Engineer: An arginine projects from a loop of our target, a DUF910 domain-containing protein from Bacillales, just past a short strand. The binder is an antibody Fv.

The target sequence is: MKTLFEVKQLLKQYGAFIYTRDLDADMQLMQMEMEELHRLGLIERGEFQQAMLVLKREQRAAKMGERAND

The starting design is: VH: QVQLKQSGAELMKPGASVKISCKATGYTFYDKYIEWVKQRPGHGLEWIGEIDTGKGDTNYNEKFKGKATLTADTSSNTAYMQLSSLTSEDSAVYYCARGGIIVSILLGIYDTGFWGQGTSVTVSS VL: DIQLTQSPASLSASVGETVTITCRASGNIEDDLAWYQQKQGKSPQLLVYNADFLEDGVPSRFSGSGSGTQYSLKINSLQPEDFGNYYCQHLYTLPYTFGGGTKLELK

A model of the two together, with the target as the first chain:
């Protein structure tokens, strides 16, 4: 799992869709959702860690005002 | 329950300016942007722009820069759109809509947004 | 800017038929597509979000599909209340443009 789209597809499998039009807030909400899925045992540790790395990377890019190759 | 109530119809002269209001009532978990949409007969829907009602940040469709100005008053939960230098091409129904979608069973949230009822602006020729 | 090409521009169909409306994006929009129904004199109403999530209260005869640049709205077993205008909108990058619309007329 390497892209924000893939993280969104994982969330979609569990019926979650988050789009507030604030990219930083969206990344935070998606991280909260991922944490709950992992806490409930619905996703395994490896998949959870990969998704969180993607979300934190995207959140850092949003705060710096850069969206690579938009 | 969230509702968006827009100001009433406007009959305007060419060259004038008009300011349309969009008042939000109710509660949502996350309510970030009010967006504005234009609809002329035969031209479908056109996205004008959006405003973050908390921070005041705006994003405009380039087509509407210089025509539309978006503002908000957080104390009254009201967004505004001002149209300047009106022409007959500005005659349309204008909608506000509350953007953003949060659907999460785990967070107990279902918010898919809302549309105002529309404001008709007619510019006499 | 991403442009949406919606087709057909108008469509006539009988009650009970199945119809499909298409929306093609000029670039990949990663499923960030919504479908709206608008009846005469009313505000647009959300039918589908994120390409294939059905809004609460929308009859199951409506379905969205597609990926990348190609998306569709399908209405099975058309009912009289389904006539009106249909629009797609992408929510991928600014500006969030709409398709040109499809007028669905019964009969």
């Amino acid at each position: 799992m390497k892209t924000l789209f893939e993280v969104k597809q994982l969330l979609k499998q569990y019926g979650a869709f988050i789009y507030t039009r604030d990219l930083d807030a969206d990344m935070q909400l998606m991280q909260m959702e991922m944490e709950e899925l992992h806490r409930l045992g619905l996703i395994e540790r490896g998949e959870f860690q990969q998704a969180m790395l993607v979300l934190k990377r995207e959140q850092r890019a949003a705060k710096m005002g850069e969206r690579a190759n938009d | 329950q969230v509702q968006l109530k827009q100001s009433g119809a406007e009959l305007m002269k060419p060259g004038a300016s008009v300011k349309i209001s969009c008042k939000a009532t109710g509660y949502t978990f996350y309510d970030k942007y009010i967006e504005w949409v234009k609809q002329r007969p035969g031209h479908g829907l056109e996205w004008i722009g959006e405003i973050d009602t908390g921070k005041g940040d705006t994003n405009y469709n380039e087509k509407f820069k210089g025509k539309a100005t978006l503002t908000a008053d957080t104390s009254s939960n009201t967004a505004y759109m001002q149209l300047s230098s009106l022409t007959s091409e500005d005659s349309a129904v204008y909608y506000c809509a509350r953007g953003g979608i949060i659907v999460s069973i785990l967070l107990g949230i279902y918010d898919t947004g809302f549309w105002g009822q529309g404001t008709s602006v007619t510019v006499s020729s | 800017d991403i442009q949406l090409t919606q087709s057909p521009a108008s469509l006539s169909a009988s009650v009970g038929e199945t119809v499909t409306i298409t929306c093609r994006a000029s670039g990949n929009i990663e499923d960030d597509l919504a479908w709206y129904q608008q009846k005469q004199g009313k505000s647009p109403q959300l039918l589908v979000y994120n390409a294939d999530f059905l809004e609460d209260g929308v009859p199951s005869r409506f379905s969205g599909s597609g990926s990348g640049t190609q998306y569709s709205l399908k209405i099975n077993s058309l009912q009289p209340e389904d006539f009106g205008n249909y629009y797609c909108q992408h929510l991928y990058t600014l500006p969030y443009t709409f398709g040109g619309g499809t007028k669905l007329e019964l009969k």

How does the antibody meet that arginine?

Analyst: The target's Arg21 forms salt bridges with H:Glu35 and H:Glu50. H: and L: mark the antibody's heavy and light chains, target residues have no prefix, and numbering is sequential along each chain. Nearby, CDR-H3 pairs with the strand from Phe17 to Tyr19, while light-chain aromatics gather around Phe17. All structures and outcomes here are computed, with binding judged from predicted interfaces rather than measured.

Engineer: What happens with H:Ile101Ala, H:Val103Ile, H:Leu106Phe and H:Leu107Gly, all in CDR-H3?

Analyst: The candidate ranks far lower than the starting design, our baseline. Originally, H:Ile101 and H:Val103 make backbone hydrogen bonds to Tyr19 and Phe17, H:Leu106 rests against Glu33, Glu36 and Leu37, and H:Leu107 grazes that helix. The variant has no reliable placement, and no single mutation can be blamed.

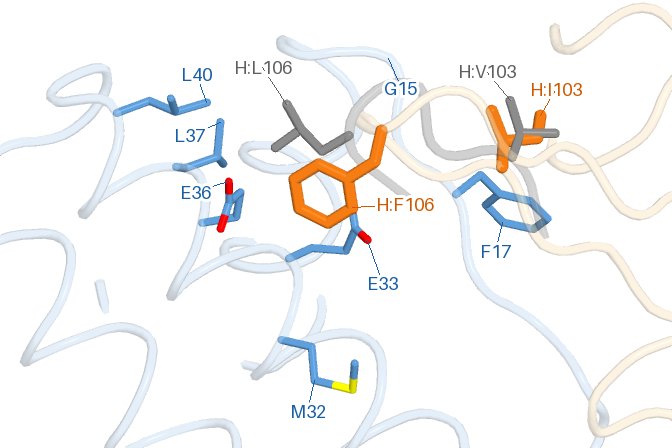
H:Leu106Phe and H:Val103Ile near Phe17, Glu33 and Leu37, with old side chains gray, new ones orange and target residues blue. These views use one predicted model apiece and draw its polar contacts as dashes; the text follows the consensus of the predictions, so the two can differ.

Engineer: And H:Lys32Pro in CDR-H1 with H:Ile101Pro?

Analyst: The predicted effect is strongly negative, leaving the docking uncertain. Proline cannot replace the salt bridge from H:Lys32 to Asp22. It also lacks a backbone amide hydrogen, which may upset the pairing of H:101 with Tyr19.

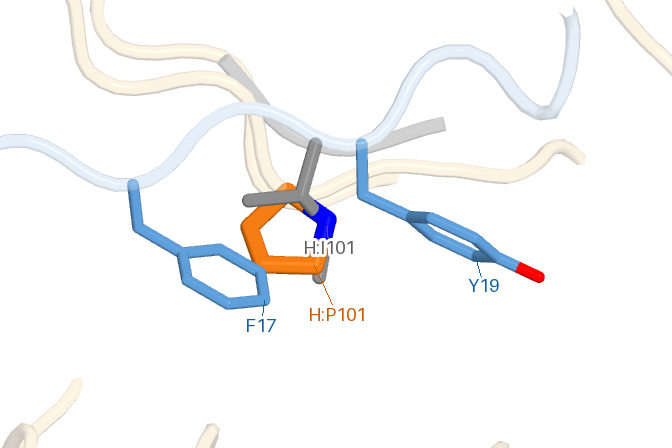
H:Ile101Pro beside Phe17 and Tyr19.

Engineer: What about H:Glu35Trp in CDR-H1 and L:Phe53Asp in CDR-L2?

Analyst: This ranks much lower, with no dependable complex. One mutation replaces an acidic partner of Arg21 with a bulky ring. The other puts a charge where a ring covered Lys12, Gly15 and Phe17. Either could be costly.

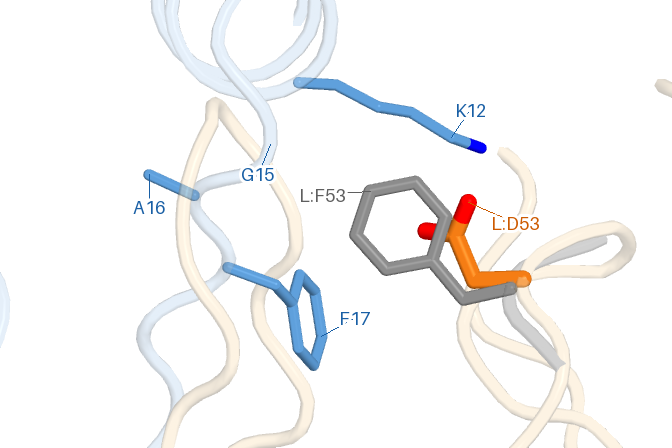
L:Phe53Asp with Lys12, Gly15 and Phe17.

Engineer: Suppose we combine H:Ile101Leu, H:Val103Pro, L:Asp32Asn and L:Phe53Tyr.

Analyst: That has a large negative predicted effect, and the new contacts are unresolved. All four original residues lie by Phe17, though L:Asp32 only brushes it. Proline might disrupt the strand pairing, but its effect is not isolated.

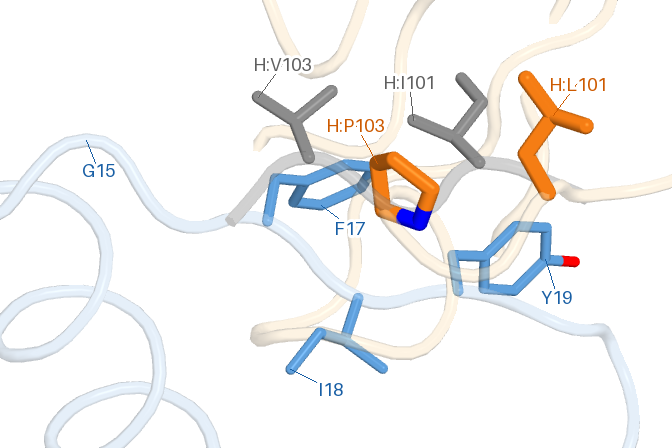
H:Ile101Leu and H:Val103Pro along Phe17, Ile18 and Tyr19.

Engineer: How do H:Ser104Gln in CDR-H3 and L:Glu30Leu in CDR-L1 fare?

Analyst: They rank lower. Serine's hydrogen bond to Glu33 gives way to simple packing by the longer glutamine, while L:30 still touches Phe5. H:Tyr30 also loses its hydrogen bond to Asp22, so the cost may be spread out.

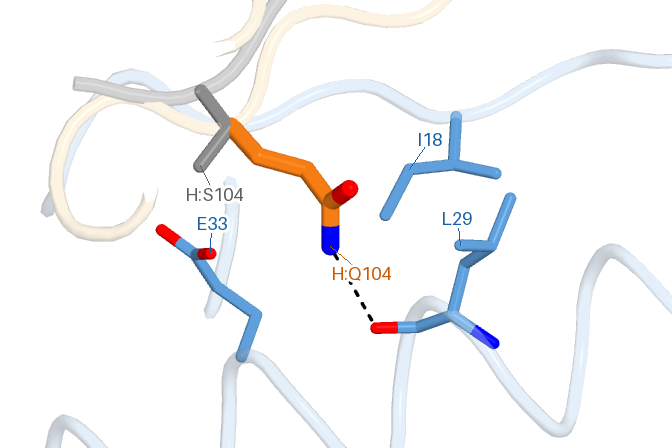
H:Ser104Gln near Ile18, Leu29 and Glu33.

Engineer: What does H:Val103Ser do alone?

Analyst: It ranks far lower and yields no trustworthy pose. Valine bonds to Phe17 through its backbone, which serine could also do. I infer that a branched, nonpolar side chain helps hold the loop in an extended shape.

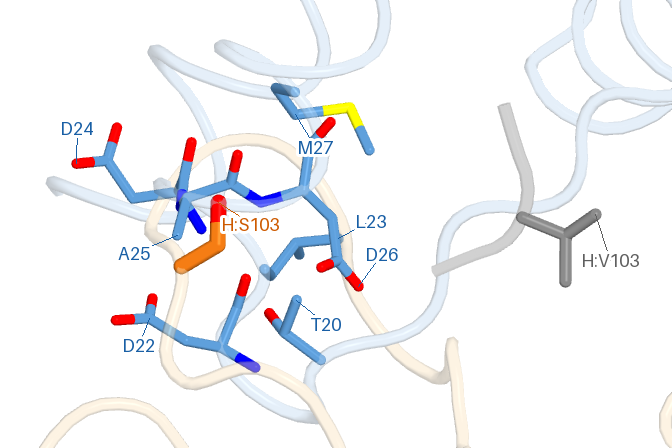
H:Val103Ser with Thr20, Asp22 and Leu23.

Engineer: And H:Ile101Thr alone?

Analyst: Its predicted effect is sharply negative, again without a settled pose. Isoleucine lies against Phe17 while its backbone bonds to Tyr19. Threonine keeps the branching but adds a hydroxyl, which probably suits that aromatic surface poorly.

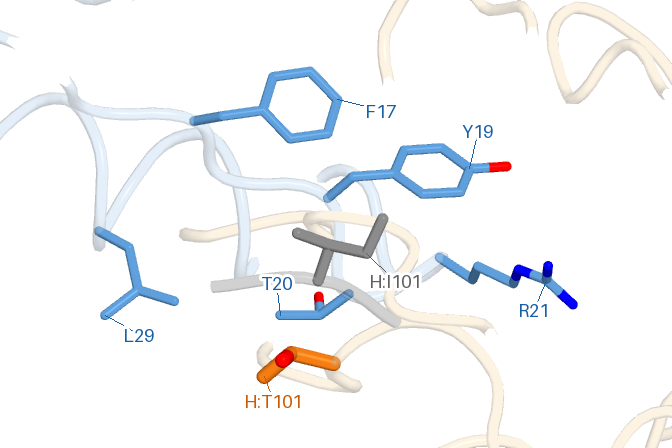
H:Ile101Thr near Phe17, Tyr19 and Thr20.

Engineer: What about H:Gly99Phe, H:Ile101Ala, H:Val103Ile and L:Glu55Asp?

Analyst: The ranking is essentially unchanged, so the baseline stays. Alanine still touches Phe17, and both strand hydrogen bonds survive. H:Gly99 only grazed Arg21, and neither its replacement nor L:55 makes steady contact. The mutations at H:101 and H:103 also appear in the first candidate, so their company evidently matters.

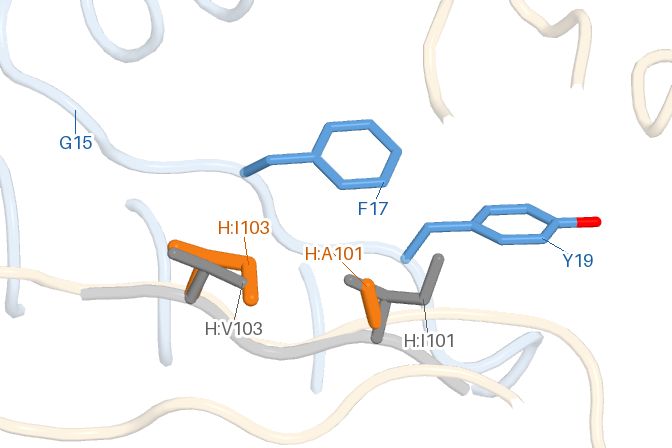
H:Ile101Ala and H:Val103Ile beside Gly15, Phe17 and Tyr19.

Engineer: How does H:Ser104Thr compare?

Analyst: It ranks about level and is not kept. Threonine trades serine's hydrogen bond to Glu33 for packing against Ile18 and Glu33. The backbone at H:105 and H:106 now bonds to Glu33, perhaps compensating.

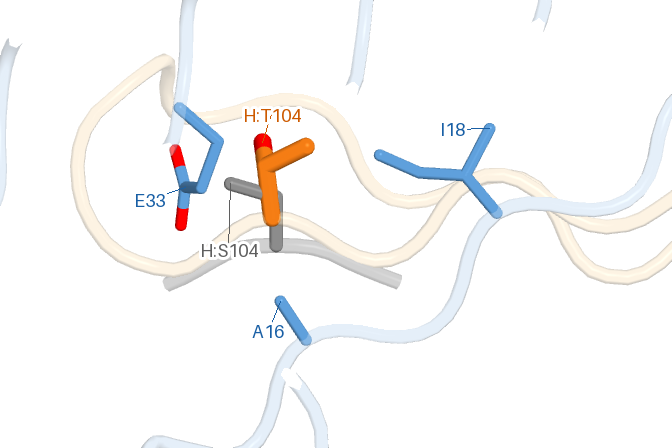
H:Ser104Thr with Ala16, Ile18 and Glu33.

Engineer: Take H:Tyr30Phe, H:Leu107Phe, L:Asn50Leu and L:Phe53Lys together.

Analyst: They rank far lower, and the antibody cannot be placed with confidence. H:30 gives up the hydroxyl that could bond to Asp22, and H:107 grows beside Met32. Both light-chain mutations alter residues touching Lys12 and Phe17, and the new lysine may repel Lys12. These effects cannot be separated.

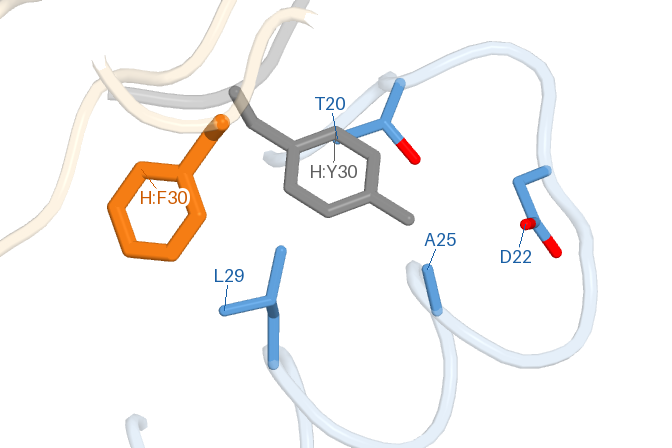
H:Tyr30Phe near Thr20, Asp22 and Ala25.

Engineer: What does H:Ile105Pro do in CDR-H3?

Analyst: The predicted effect is positive, making this the new baseline. Isoleucine had no stable contact, whereas proline sits against Gly15. Outside the strand-pairing positions, its rigidity may help shape the loop. Elsewhere, Asp22 gains a salt bridge with H:Lys55 and loses its hydrogen bond to H:Tyr30.

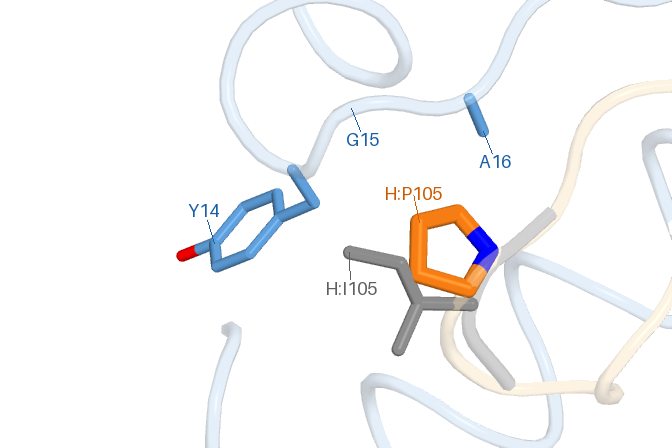
H:Ile105Pro beside Tyr14, Gly15 and Ala16.

Engineer: And L:Leu91Met in CDR-L3?

Analyst: The predicted effect is neutral, so leucine stays. Both residues lie against Tyr19 and bond to it through their backbone, suggesting that either nonpolar side chain serves.

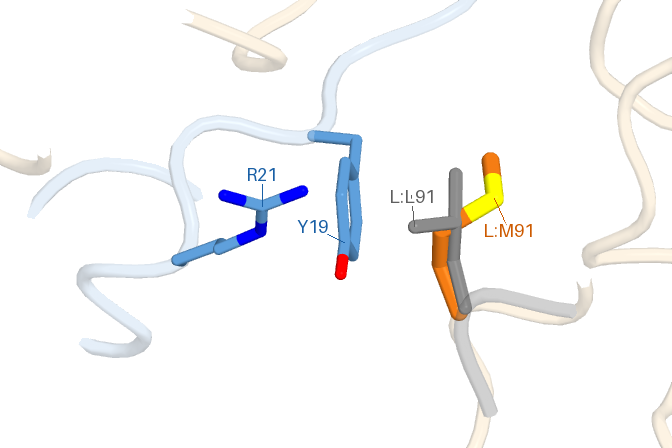
L:Leu91Met with Tyr19 and Arg21.

Engineer: What about H:Ile101Pro, H:Val103Ile, H:Pro105Ile and H:Leu107Gly?

Analyst: That candidate ranks far lower, with no convincing docking. It removes the proline against Gly15 and the leucine now touching Glu36. It also puts proline back into the strand pairing, another plausible cause.

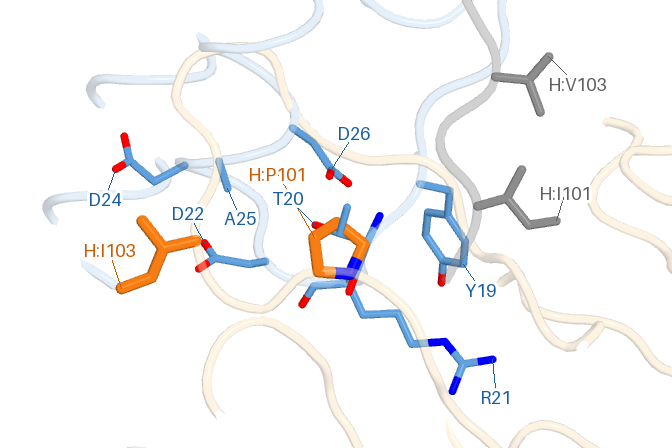
H:Ile101Pro and H:Val103Ile with Tyr19, Thr20 and Arg21.

Engineer: How do H:Glu35Asp and L:Asn50Tyr fare?

Analyst: They rank higher, and both enter the baseline. The shorter aspartate keeps the salt bridge to Arg21. Tyrosine preserves asparagine's backbone bond to Lys12 and contact with Phe17, while adding packing against Lys12 and a hydrogen bond to Gln9. L:Asp31 also gains a bond to Gln9. The new contacts point toward tyrosine, but neither mutation appears alone.

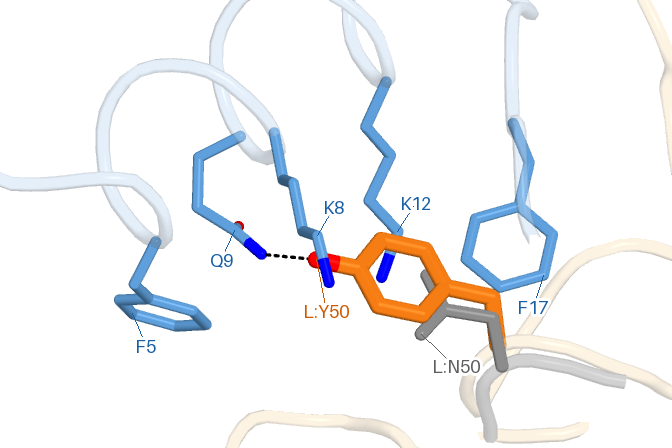
L:Asn50Tyr among Gln9, Lys12 and Phe17.

Engineer: Consider H:Asp31Asn, H:Gly54Glu, H:Leu106Phe and L:Glu55Asp.

Analyst: Together they have a positive predicted effect, and all four carry forward. Only H:106 steadily touches the target. Leucine met Glu36 and Leu37, whereas phenylalanine spans Glu33, Leu37, Leu40 and Leu42, with a backbone bond to Glu33 as H:Ser104 loses its own bond there. The ring plausibly fills this leucine patch better, although the other mutations may contribute.

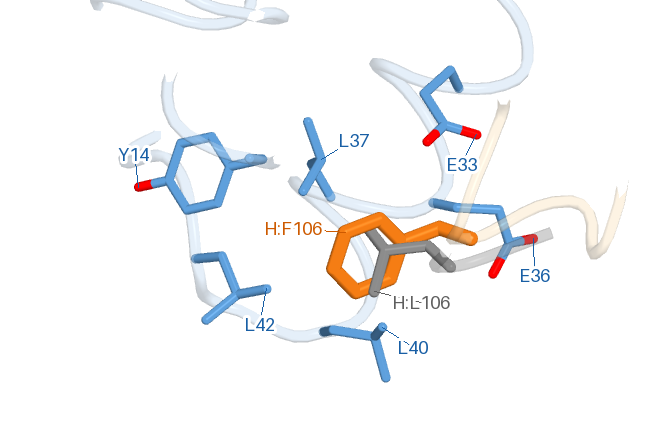
H:Leu106Phe with Glu33, Leu37, Leu40 and Leu42.

Engineer: What does H:Tyr33Gln do in CDR-H1?

Analyst: It ranks lower. Both side chains lie against Arg21, so the contacts alone do not explain it. An aromatic face may suit arginine's flat, charged group better than an amide does.

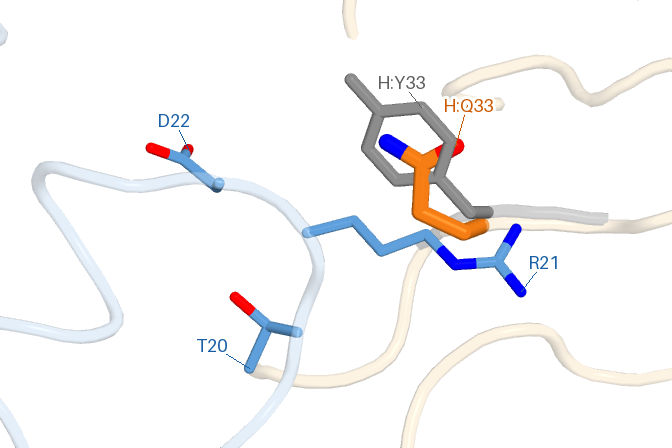
H:Tyr33Gln beside Thr20, Arg21 and Asp22.

Engineer: And H:Pro105Lys with L:Glu30Trp?

Analyst: The ranking hardly moves, and neither is adopted. Lysine gives up proline's contacts with Gly15 and Ala16 and merely skims Glu33. Tryptophan keeps the Phe5 contact and reaches Asp70. A gain may offset a loss, or both changes may matter little.

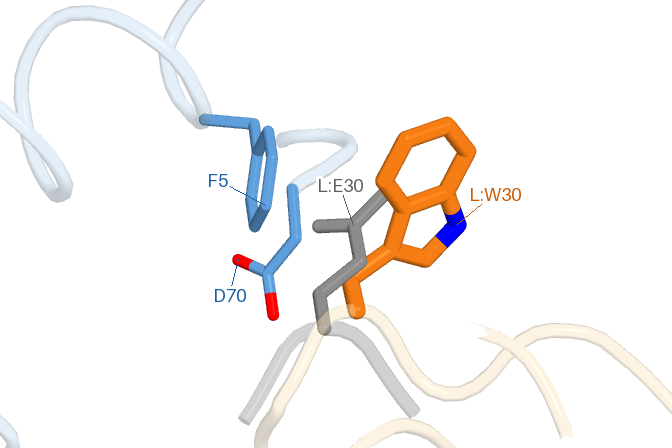
L:Glu30Trp with Phe5 and Asp70.

Engineer: What about H:Ile102Trp and L:Phe53Met?

Analyst: The predicted effect is negative. In CDR-H3, tryptophan contacts Ile18 and Leu29 in place of Thr20, while methionine retains the ring's contacts with Lys12, Gly15 and Phe17. Backbone bonds from H:Gly99 to Arg21 and H:Phe106 to Glu33 disappear. Added bulk may shift the loop, though methionine could share the blame.

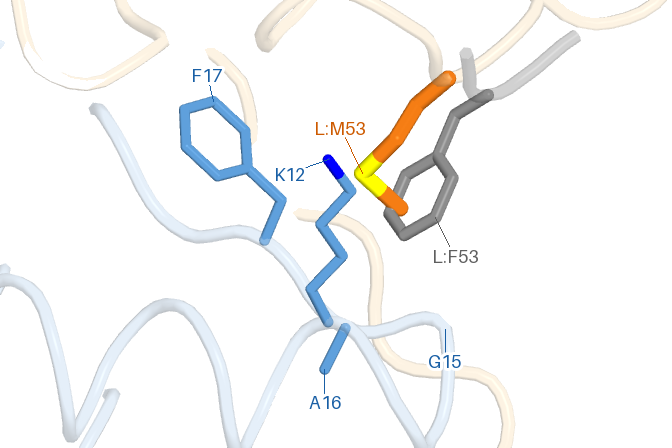
L:Phe53Met near Lys12, Gly15 and Phe17.

Engineer: Which design ranks highest overall?

Analyst: The one carrying H:Asp31Asn, H:Glu35Asp, H:Gly54Glu, H:Ile105Pro, H:Leu106Phe, L:Asn50Tyr and L:Glu55Asp. It ranks far higher than the start, with a confidently predicted interface.

Its sequence is: VH: QVQLKQSGAELMKPGASVKISCKATGYTFYNKYIDWVKQRPGHGLEWIGEIDTEKGDTNYNEKFKGKATLTADTSSNTAYMQLSSLTSEDSAVYYCARGGIIVSPFLGIYDTGFWGQGTSVTVSS VL: DIQLTQSPASLSASVGETVTITCRASGNIEDDLAWYQQKQGKSPQLLVYYADFLDDGVPSRFSGSGSGTQYSLKINSLQPEDFGNYYCQHLYTLPYTFGGGTKLELK

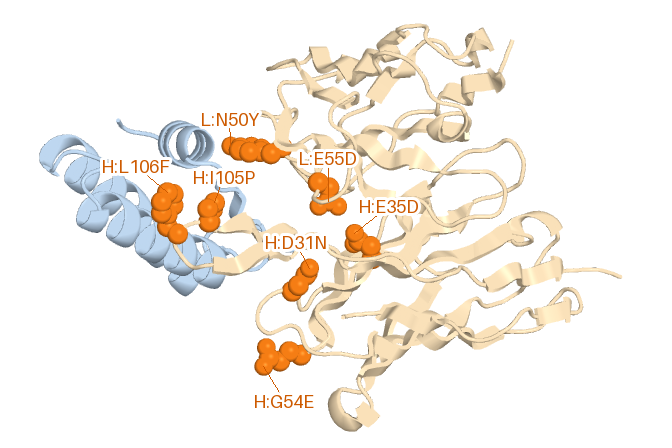
The whole final complex, with the target pale blue, the binder pale orange and side chains that differ from the start as orange spheres.

Engineer: So what does this target want from a binder?

Analyst: The predictions favor a CDR-H3 that pairs backbone to backbone with Phe17 and Tyr19, using nonpolar residues such as H:Ile101 and H:Val103. Proline suits H:105 beside Gly15, though it may be replaceable. Around Arg21, they favor acids at H:35 and H:50 and the ring of H:Tyr33.

With less certainty, because the mutations come in groups, they favor H:Phe106 on the patch of Leu37, Leu40 and Leu42, and L:Tyr50 and L:Phe53 over Lys12 and Phe17, with the tyrosine reaching Gln9.

The clearest things to avoid are threonine at H:101, serine at H:103 and glutamine at H:33. Proline at either strand-pairing position, tryptophan at H:35 or H:102, glycine at H:107 and a charge at L:53 are also suspect, since each appears only in combinations that rank lower.